# Nanobody variants against a bacterial DUF4440 domain-containing protein

Target sequence: MELTQYTDEQLWEIGNALMDNLMQASTEIDHQSHVQDFTQRLSDIVQPEYFERVVKKYQQEKGLFTARTPVDIFRRESSVAFVWKQGFSLAKGEFVAEMVMMKVDGRWLVDHAAVF

Starting nanobody (VHH): EVQLVESGGGVVQPGGSLRLSCAASGFAFGVFNMHWVRQAPGKGPEWVSSINRFMGTKLYADSVKGRFTISRDNSKNTLYLQMNSLRPEDTALYYCARTRPGRNRDLRDASYIDYSSQGTLVTVSS

In silico complex, binder last:
Amino acid sequence: MELTQYTDEQLWEIGNALMDNLMQASTEIDHQSHVQDFTQRLSDIVQPEYFERVVKKYQQEKGLFTARTPVDIFRRESSVAFVWKQGFSLAKGEFVAEMVMMKVDGRWLVDHAAVF
Amino acid sequence: EVQLVESGGGVVQPGGSLRLSCAASGFAFGVFNMHWVRQAPGKGPEWVSSINRFMGTKLYADSVKGRFTISRDNSKNTLYLQMNSLRPEDTALYYCARTRPGRNRDLRDASYIDYSSQGTLVTVSS
């Protein structure tokens, strides 16, 4: 119901801004900025020590994030999932980037983010 | 060896157009946010435009919005600036620049530039 007031274009704009922020913060190894728009559930999972281990590992193995290309958007009852193709500076081929967002108390928050 | 080499500058009349190119080599172009900066005679550097490395989000100085278009082609390691409706006050040395991937959240802040080209002169006069 509430999601029907948004066009796909509007949802993509919101999702891309959230993903840009969390990826840039990941590049900088800046935990506070990385989780600034996370739900409490996701923030409880992505603690500073865990974040640092994940970031150091992917940067060593694949390098830094490069271009992200939209693939599709998925509307759920109360959340939106996104899929992109993701590049890395030291890895060939295309990787999957995915994110789920939901509106909590008037703010769009990230409840899931992964690259594989 | 990092290189940024620009081309496309010259003399045009007011209202004219130019397209600047900036060819990059010696580094992984796709990991960098890229910028155009200009310096008019007797003035300090002025940020013109930036494009991010992710979705290619573009930012412009108020003085050029609607007239200039920044773009990039990662497959050619090239940054572009399409300049339309040129005015005498656009006369400047234009150079392209990069910032380190982990160093700037504000694409407008030129203080984080770690490498820039020599520049190409654009003169707008009748």

The site on the target combines a helical face, including Asn16, Asp20, Met23, Gln24 and Glu28, with a loop and strand running from Leu64 to Arg68. Nothing here is measured: structures and outcomes alike are computed predictions. Numbering is sequential along each chain and follows no antibody scheme.

In the starting binder, CDR1 residue Val31 rests on target Thr66 and Ser89. In CDR2, Asn52 hydrogen-bonds to target Asp20, and Arg53 to target Gln24, Thr27 and the Phe65 backbone. Binder Phe54 lies against target Asp20, Met23 and Gln24, and binder Met55 against target Asn16, Arg68 and Pro70. In CDR3, Pro101 contacts target Leu64 and makes a backbone hydrogen bond to target Gln24. Each mutant is built on and compared with the incumbent, the best design so far.

## CDR1, CDR2 and the target strand

The predicted effect of Gly30Tyr/Phe54Leu is that binding gets much weaker. Gly30 only grazes target Thr66, whereas Phe54 sets its ring against the helix and pairs its backbone with that of target Arg68. Leucine may fill that space poorly, but the mutant has no reliable pose, and either mutation could be responsible.

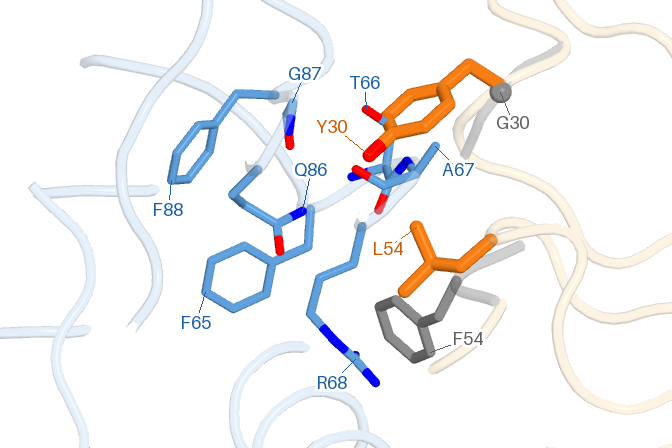
Gly30Tyr/Phe54Leu overlaid on the incumbent's pose near target Thr66 and Arg68, with old side chains gray, new ones orange and target residues blue. Each close-up shows one of several predicted models, with close polar atoms joined by dashes; the text counts only contacts that most of the models share.

In terms of predicted binding, Val31Tyr/Arg103Lys makes the nanobody far inferior to the incumbent. No convincing complex emerges. Tyrosine may be too large for the spot Val31 occupies beside target Thr66 and Ser89, although the mutant also changes Arg103, which brushes target Glu28.

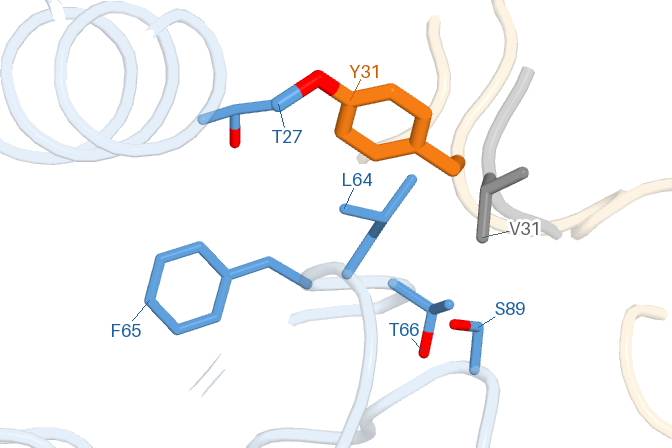
Val31Tyr beside target Leu64, Thr66 and Ser89.

The short version for Arg53Trp/Phe54Ile: much worse predicted binding. A rigid indole replaces a flexible hydrogen-bond donor, and a branched side chain replaces the ring lying on target Met23. Either shape might fit badly, but the pose is too uncertain to say.

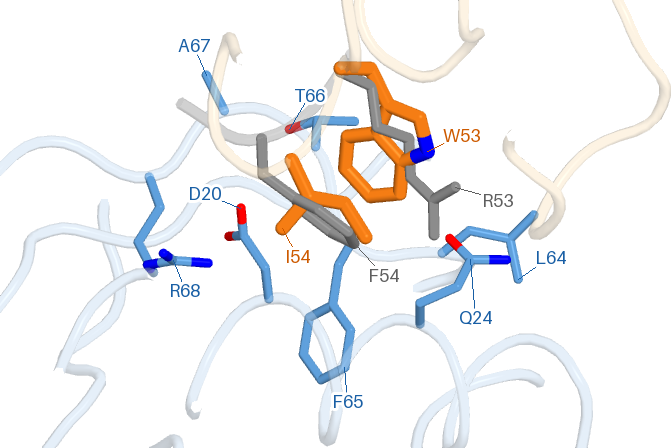
Arg53Trp/Phe54Ile overlaid on the incumbent's pose near target Asp20, Gln24 and Phe65.

With Val31Ala/Gly102Gln, binding is expected to get stronger. Ala31 settles against target Leu64 instead of Thr66 and Ser89, while Gln102 lightly touches target Thr27, Glu28 and Leu64. The new hydrophobic contact may help, though the two effects cannot be separated. This mutant becomes the incumbent.

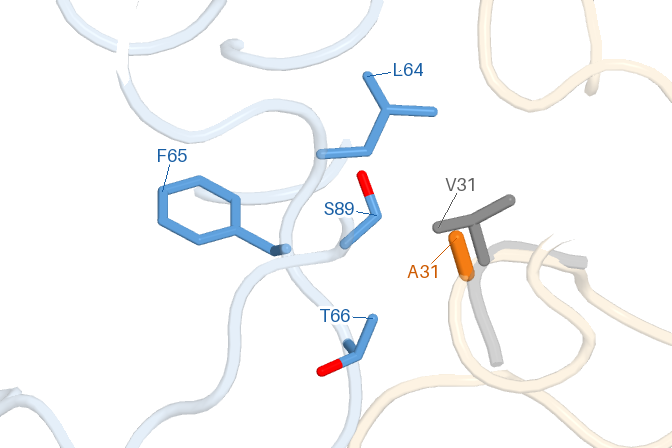
Val31Ala among target Leu64, Thr66 and Ser89.

## Arg105, Met55 and the target's acidic residues

Asn104Phe/Arg105Asn presumably leaves the binder inferior to the incumbent. Arg105 forms salt bridges with target Glu28 and Asp30, and Asn104 skims target Gln24 and Glu28. Neither replacement keeps a stable contact, so lost charge pairing is a plausible cause.

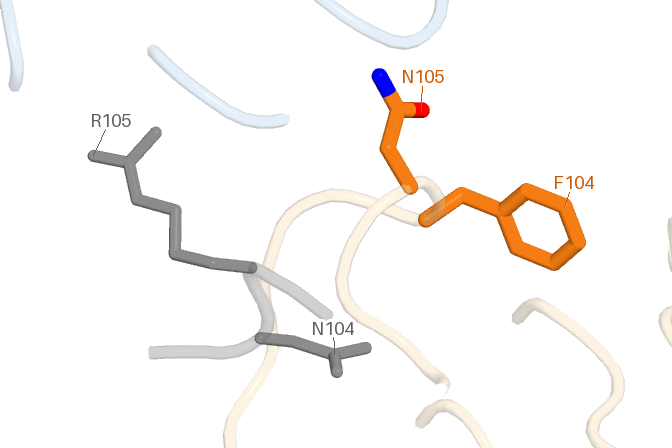
Asn104Phe/Arg105Asn, with the old binder overlaid on the new pose and no target residue close enough to draw.

For Met55Glu/Gln102Ser, the short version is much worse modelled binding. The mutant cannot be placed with confidence. Glutamate puts a charge where methionine provides packing, close to target Asp20, which may repel it. Shortening the lightly engaged Gln102 could also contribute.

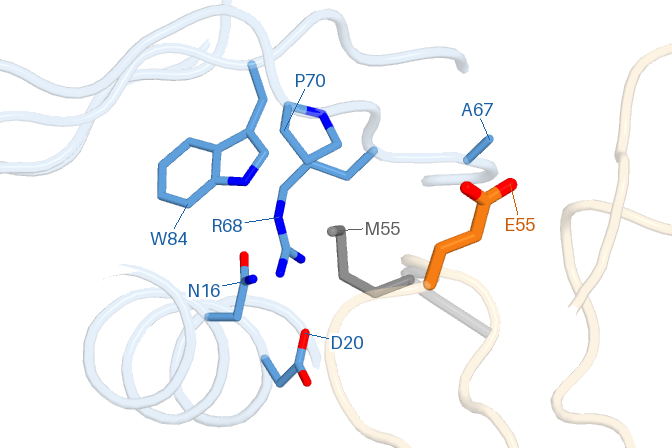
Met55Glu near target Asn16, Asp20, Arg68 and Pro70.

The computed effect of Met55Leu/Arg105Asp is that binding gets weaker. Leu55 still meets target Asn16 and Arg68 but loses Pro70. Asp105 gives up the salt bridges, as expected for an acid near other acids. Elsewhere, binder Arg103 gains contact with target Ser33, while binder Asn52 and Arg53 lose hydrogen bonds.

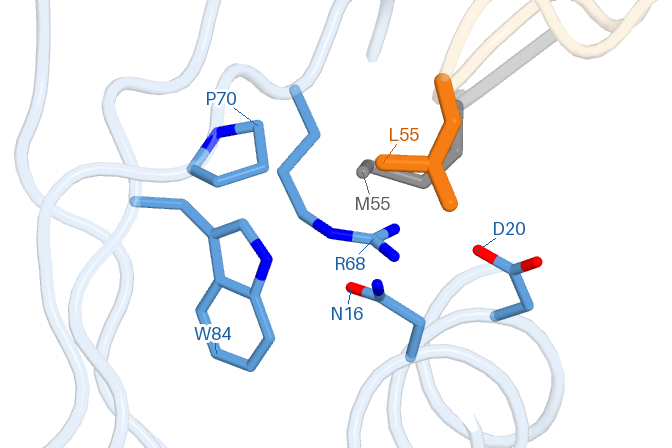
Met55Leu near target Asn16, Arg68 and Pro70.

As a binder, Asn104Thr/Arg105Asn is presumably inferior to the incumbent. Neither new residue holds on to the target, and Arg53 loses its bond to the target Phe65 backbone. Every mutant lacking Arg105 ranks lower, suggesting that its charge helps, although it is never changed alone.

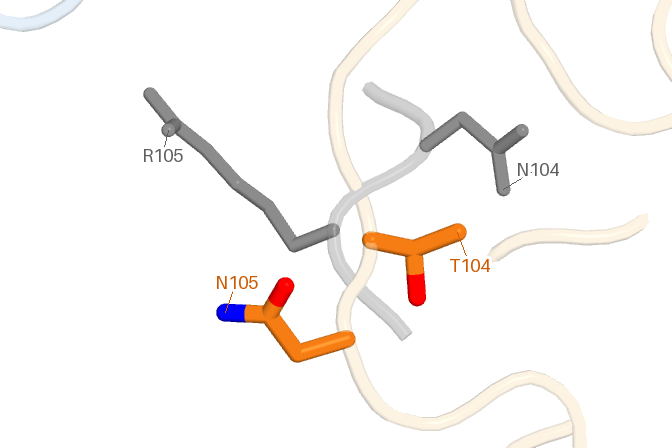
Asn104Thr/Arg105Asn, with the old binder overlaid on the new pose and no target residue within drawing range.

## CDR2 against the helix

In short, Arg53Leu/Gly56Ser gives much better predicted binding. Where glycine has no lasting contact, Ser56 rests on target Asn16 and hydrogen-bonds to target Asp20, which loses its bond to binder Asn52. A small hydroxyl group is a natural partner for that carboxylate. Leu53 trades arginine's hydrogen bonds for glancing contacts.

The rest of the binder adjusts: Phe54 exchanges packing on target Gln24 for Arg68, Met55 exchanges target Asn16 for Ala67, and Arg103 gains a hydrogen bond to target Asn21. The benefit may come from this wider resettling, and both mutations pass into the new incumbent.

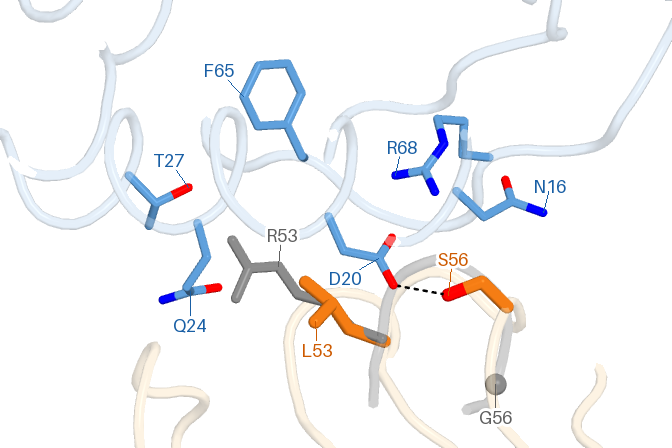
Arg53Leu/Gly56Ser with target Asn16, Asp20, Gln24 and Phe65.

Phe54Trp/Ser56Ala is predicted to make binding much weaker. No dependable pose results. Alanine lacks the hydroxyl suited to target Asp20, and tryptophan may be too bulky for the space beside target Met23 and Arg68.

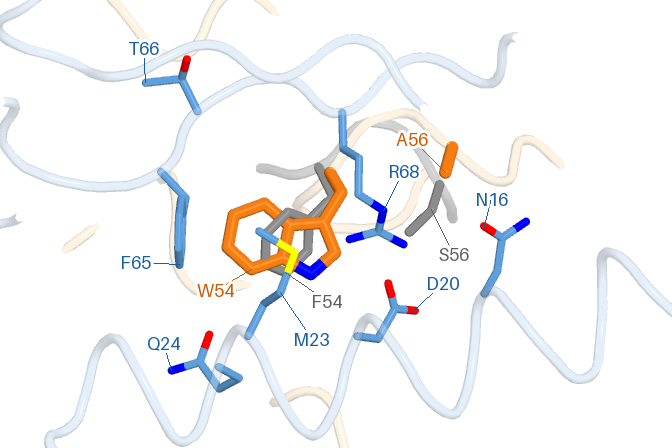
Phe54Trp/Ser56Ala near target Asn16, Asp20, Met23 and Arg68.

Phe54Lys presumably makes the binder far inferior to the incumbent. This mutation alone is enough to leave the complex uncertain. Although lysine could in principle pair with target Asp20, the surface formed by target Asp20, Met23 and Arg68 seems to prefer a flat, nonpolar ring.

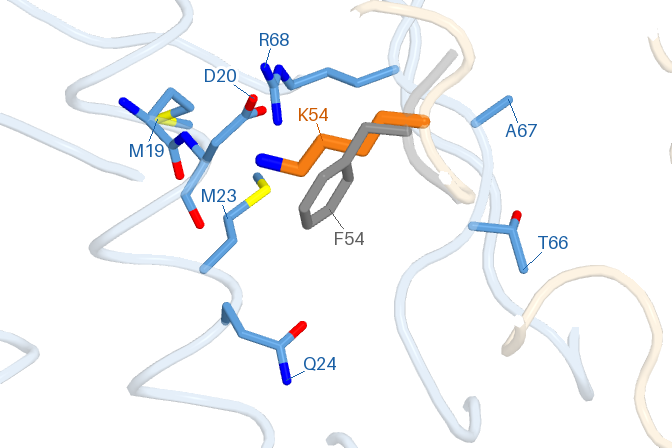
Phe54Lys overlaid on the incumbent's pose beside target Asp20, Met23 and Arg68.

## CDR3 on the helical face

The short version for Phe54Val/Arg103Leu: far worse computed binding. In the incumbent, Arg103 hydrogen-bonds to target Asn21, Ser33 and Gln36 and lies along target Gln24 and Ala25. Leucine's side chain cannot make such bonds, and valine covers less surface than Phe54. Both losses may underlie the lack of a credible pose.

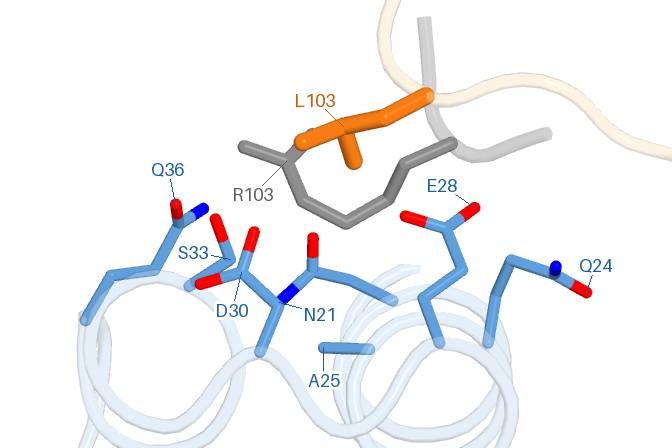
Arg103Leu overlaid on the incumbent's pose near target Asn21, Ser33 and Gln36.

The expected effect of Leu53Val/Pro101Ser is that binding gets much weaker. Val53 still grazes target Thr66 and Ala67, and Ser101 keeps the backbone bond to target Gln24, so the contacts do not explain the drop. Proline's rigidity may help hold CDR3 in shape.

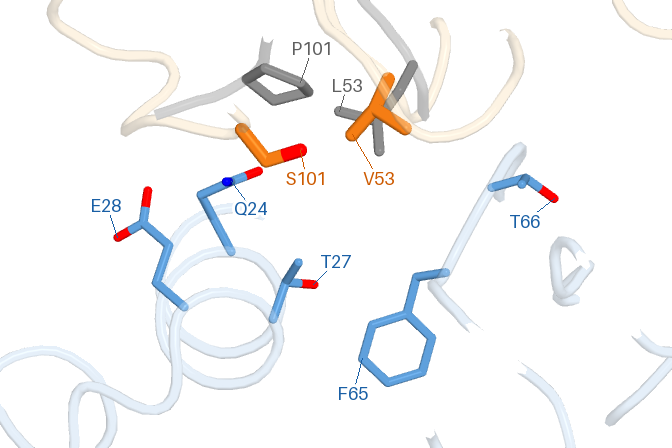
Leu53Val/Pro101Ser with target Gln24, Thr27 and Thr66.

In modelled binding, Thr57Asp/Gln102Leu is far inferior to the incumbent. Thr57 only brushes target Asp20, and Gln102 target Gln24 and Glu28, yet the mutant has no trustworthy pose. An acid near target Asp20 and a hydrophobic group on a polar surface are both possible liabilities.

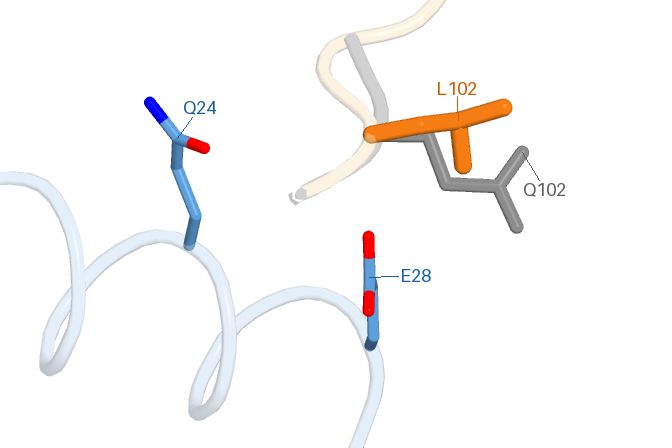
Gln102Leu beside target Gln24 and Glu28.

Put briefly, Pro101Gln/Arg103Gln means much worse predicted binding. Its placement is unresolved. The mutant removes the ring constraining the backbone that bonds to target Gln24, and a shorter, neutral residue at 103 probably cannot span target Asn21, Ser33 and Gln36.

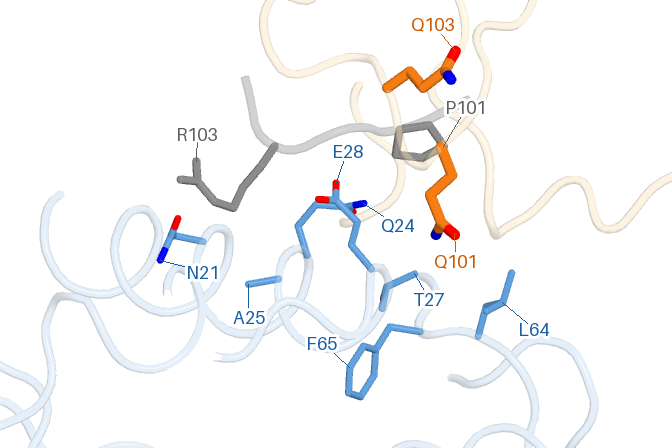
Pro101Gln/Arg103Gln overlaid on the incumbent's pose near target Asn21, Gln24 and Glu28.

## Around target Leu64, Asp20 and Gln24

The predicted effect of Ala31Thr is that binding gets stronger. Thr31 keeps the contact with target Leu64, and binder Arg103 gains packing against target Glu28. Threonine may offer a useful mix of modest size and polarity, though it makes no new contact itself. This mutant becomes the incumbent.

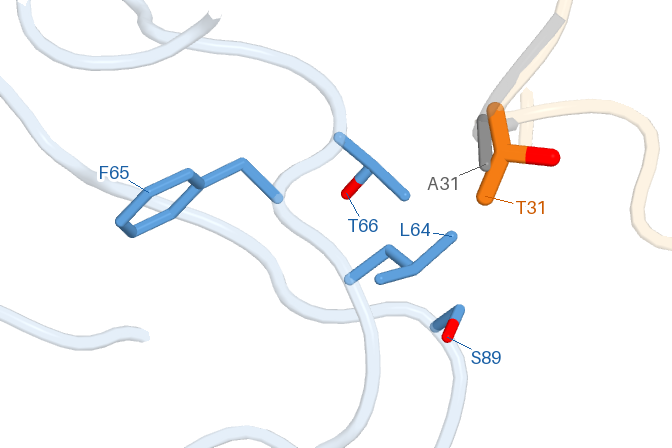
Ala31Thr among target Leu64, Thr66 and Ser89.

Ser56Glu/Pro101Arg presumably makes the binder far inferior to the incumbent. Glu56 loses serine's contacts with target Asn16 and Asp20, perhaps through size or repulsion, and Arg101 merely skims target Gln24 and Glu28 without the backbone bond. Binder Leu53 and Met55 pick up contacts around the strand, but Arg103 no longer lies against target Ala25 and Glu28.

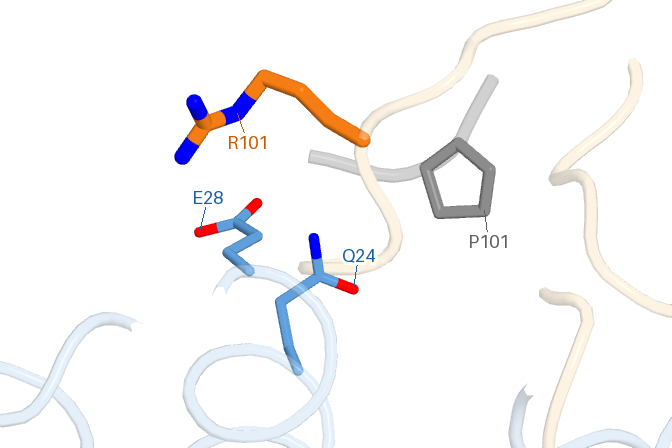
Pro101Arg beside target Gln24 and Glu28.

## The whole interface

The best design of the series carries Val31Thr/Arg53Leu/Gly56Ser/Gly102Gln. It has a confidently modelled interface and is predicted to bind far better than the start.

Final sequence: EVQLVESGGGVVQPGGSLRLSCAASGFAFGTFNMHWVRQAPGKGPEWVSSINLFMSTKLYADSVKGRFTISRDNSKNTLYLQMNSLRPEDTALYYCARTRPQRNRDLRDASYIDYSSQGTLVTVSS

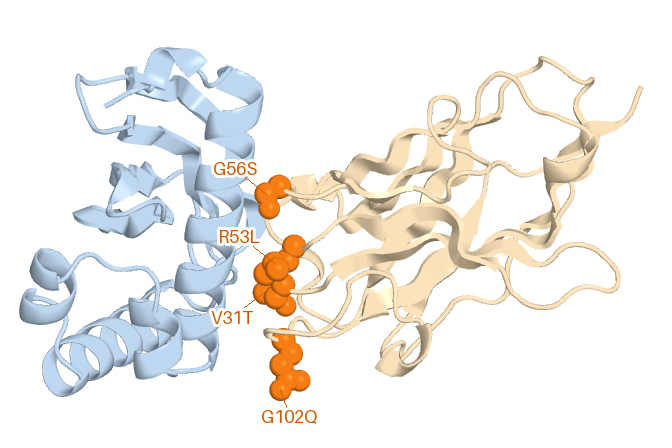
The final complex, with the target pale blue, the binder pale orange and side chains that differ from the start as orange spheres.

The predictions favor a binder anchored by phenylalanine at 54, packed against target Asp20, Met23 and Arg68 and backbone-bonded to the strand. Around it, they favor leucine at 53 together with a small hydroxyl at 56 for target Asp20, and methionine at 55 against target Ala67. Position 31 does best with a compact threonine beside target Leu64.

In CDR3, they favor proline at 101, backbone-bonded to target Gln24, and a long arginine at 103 reaching target Asn21, Glu28 and Ser33. Binder Arg105 also seems worth keeping, although it is not among the final design's main contacts.

The clearest thing to avoid is replacing Phe54. On the evidence of paired mutations, the predictions also disfavor acids at binder positions 55 to 57 near target Asp20, bulky aromatics at binder positions 30, 31 and 53, and loss of the CDR3 proline or the arginines at 103 and 105.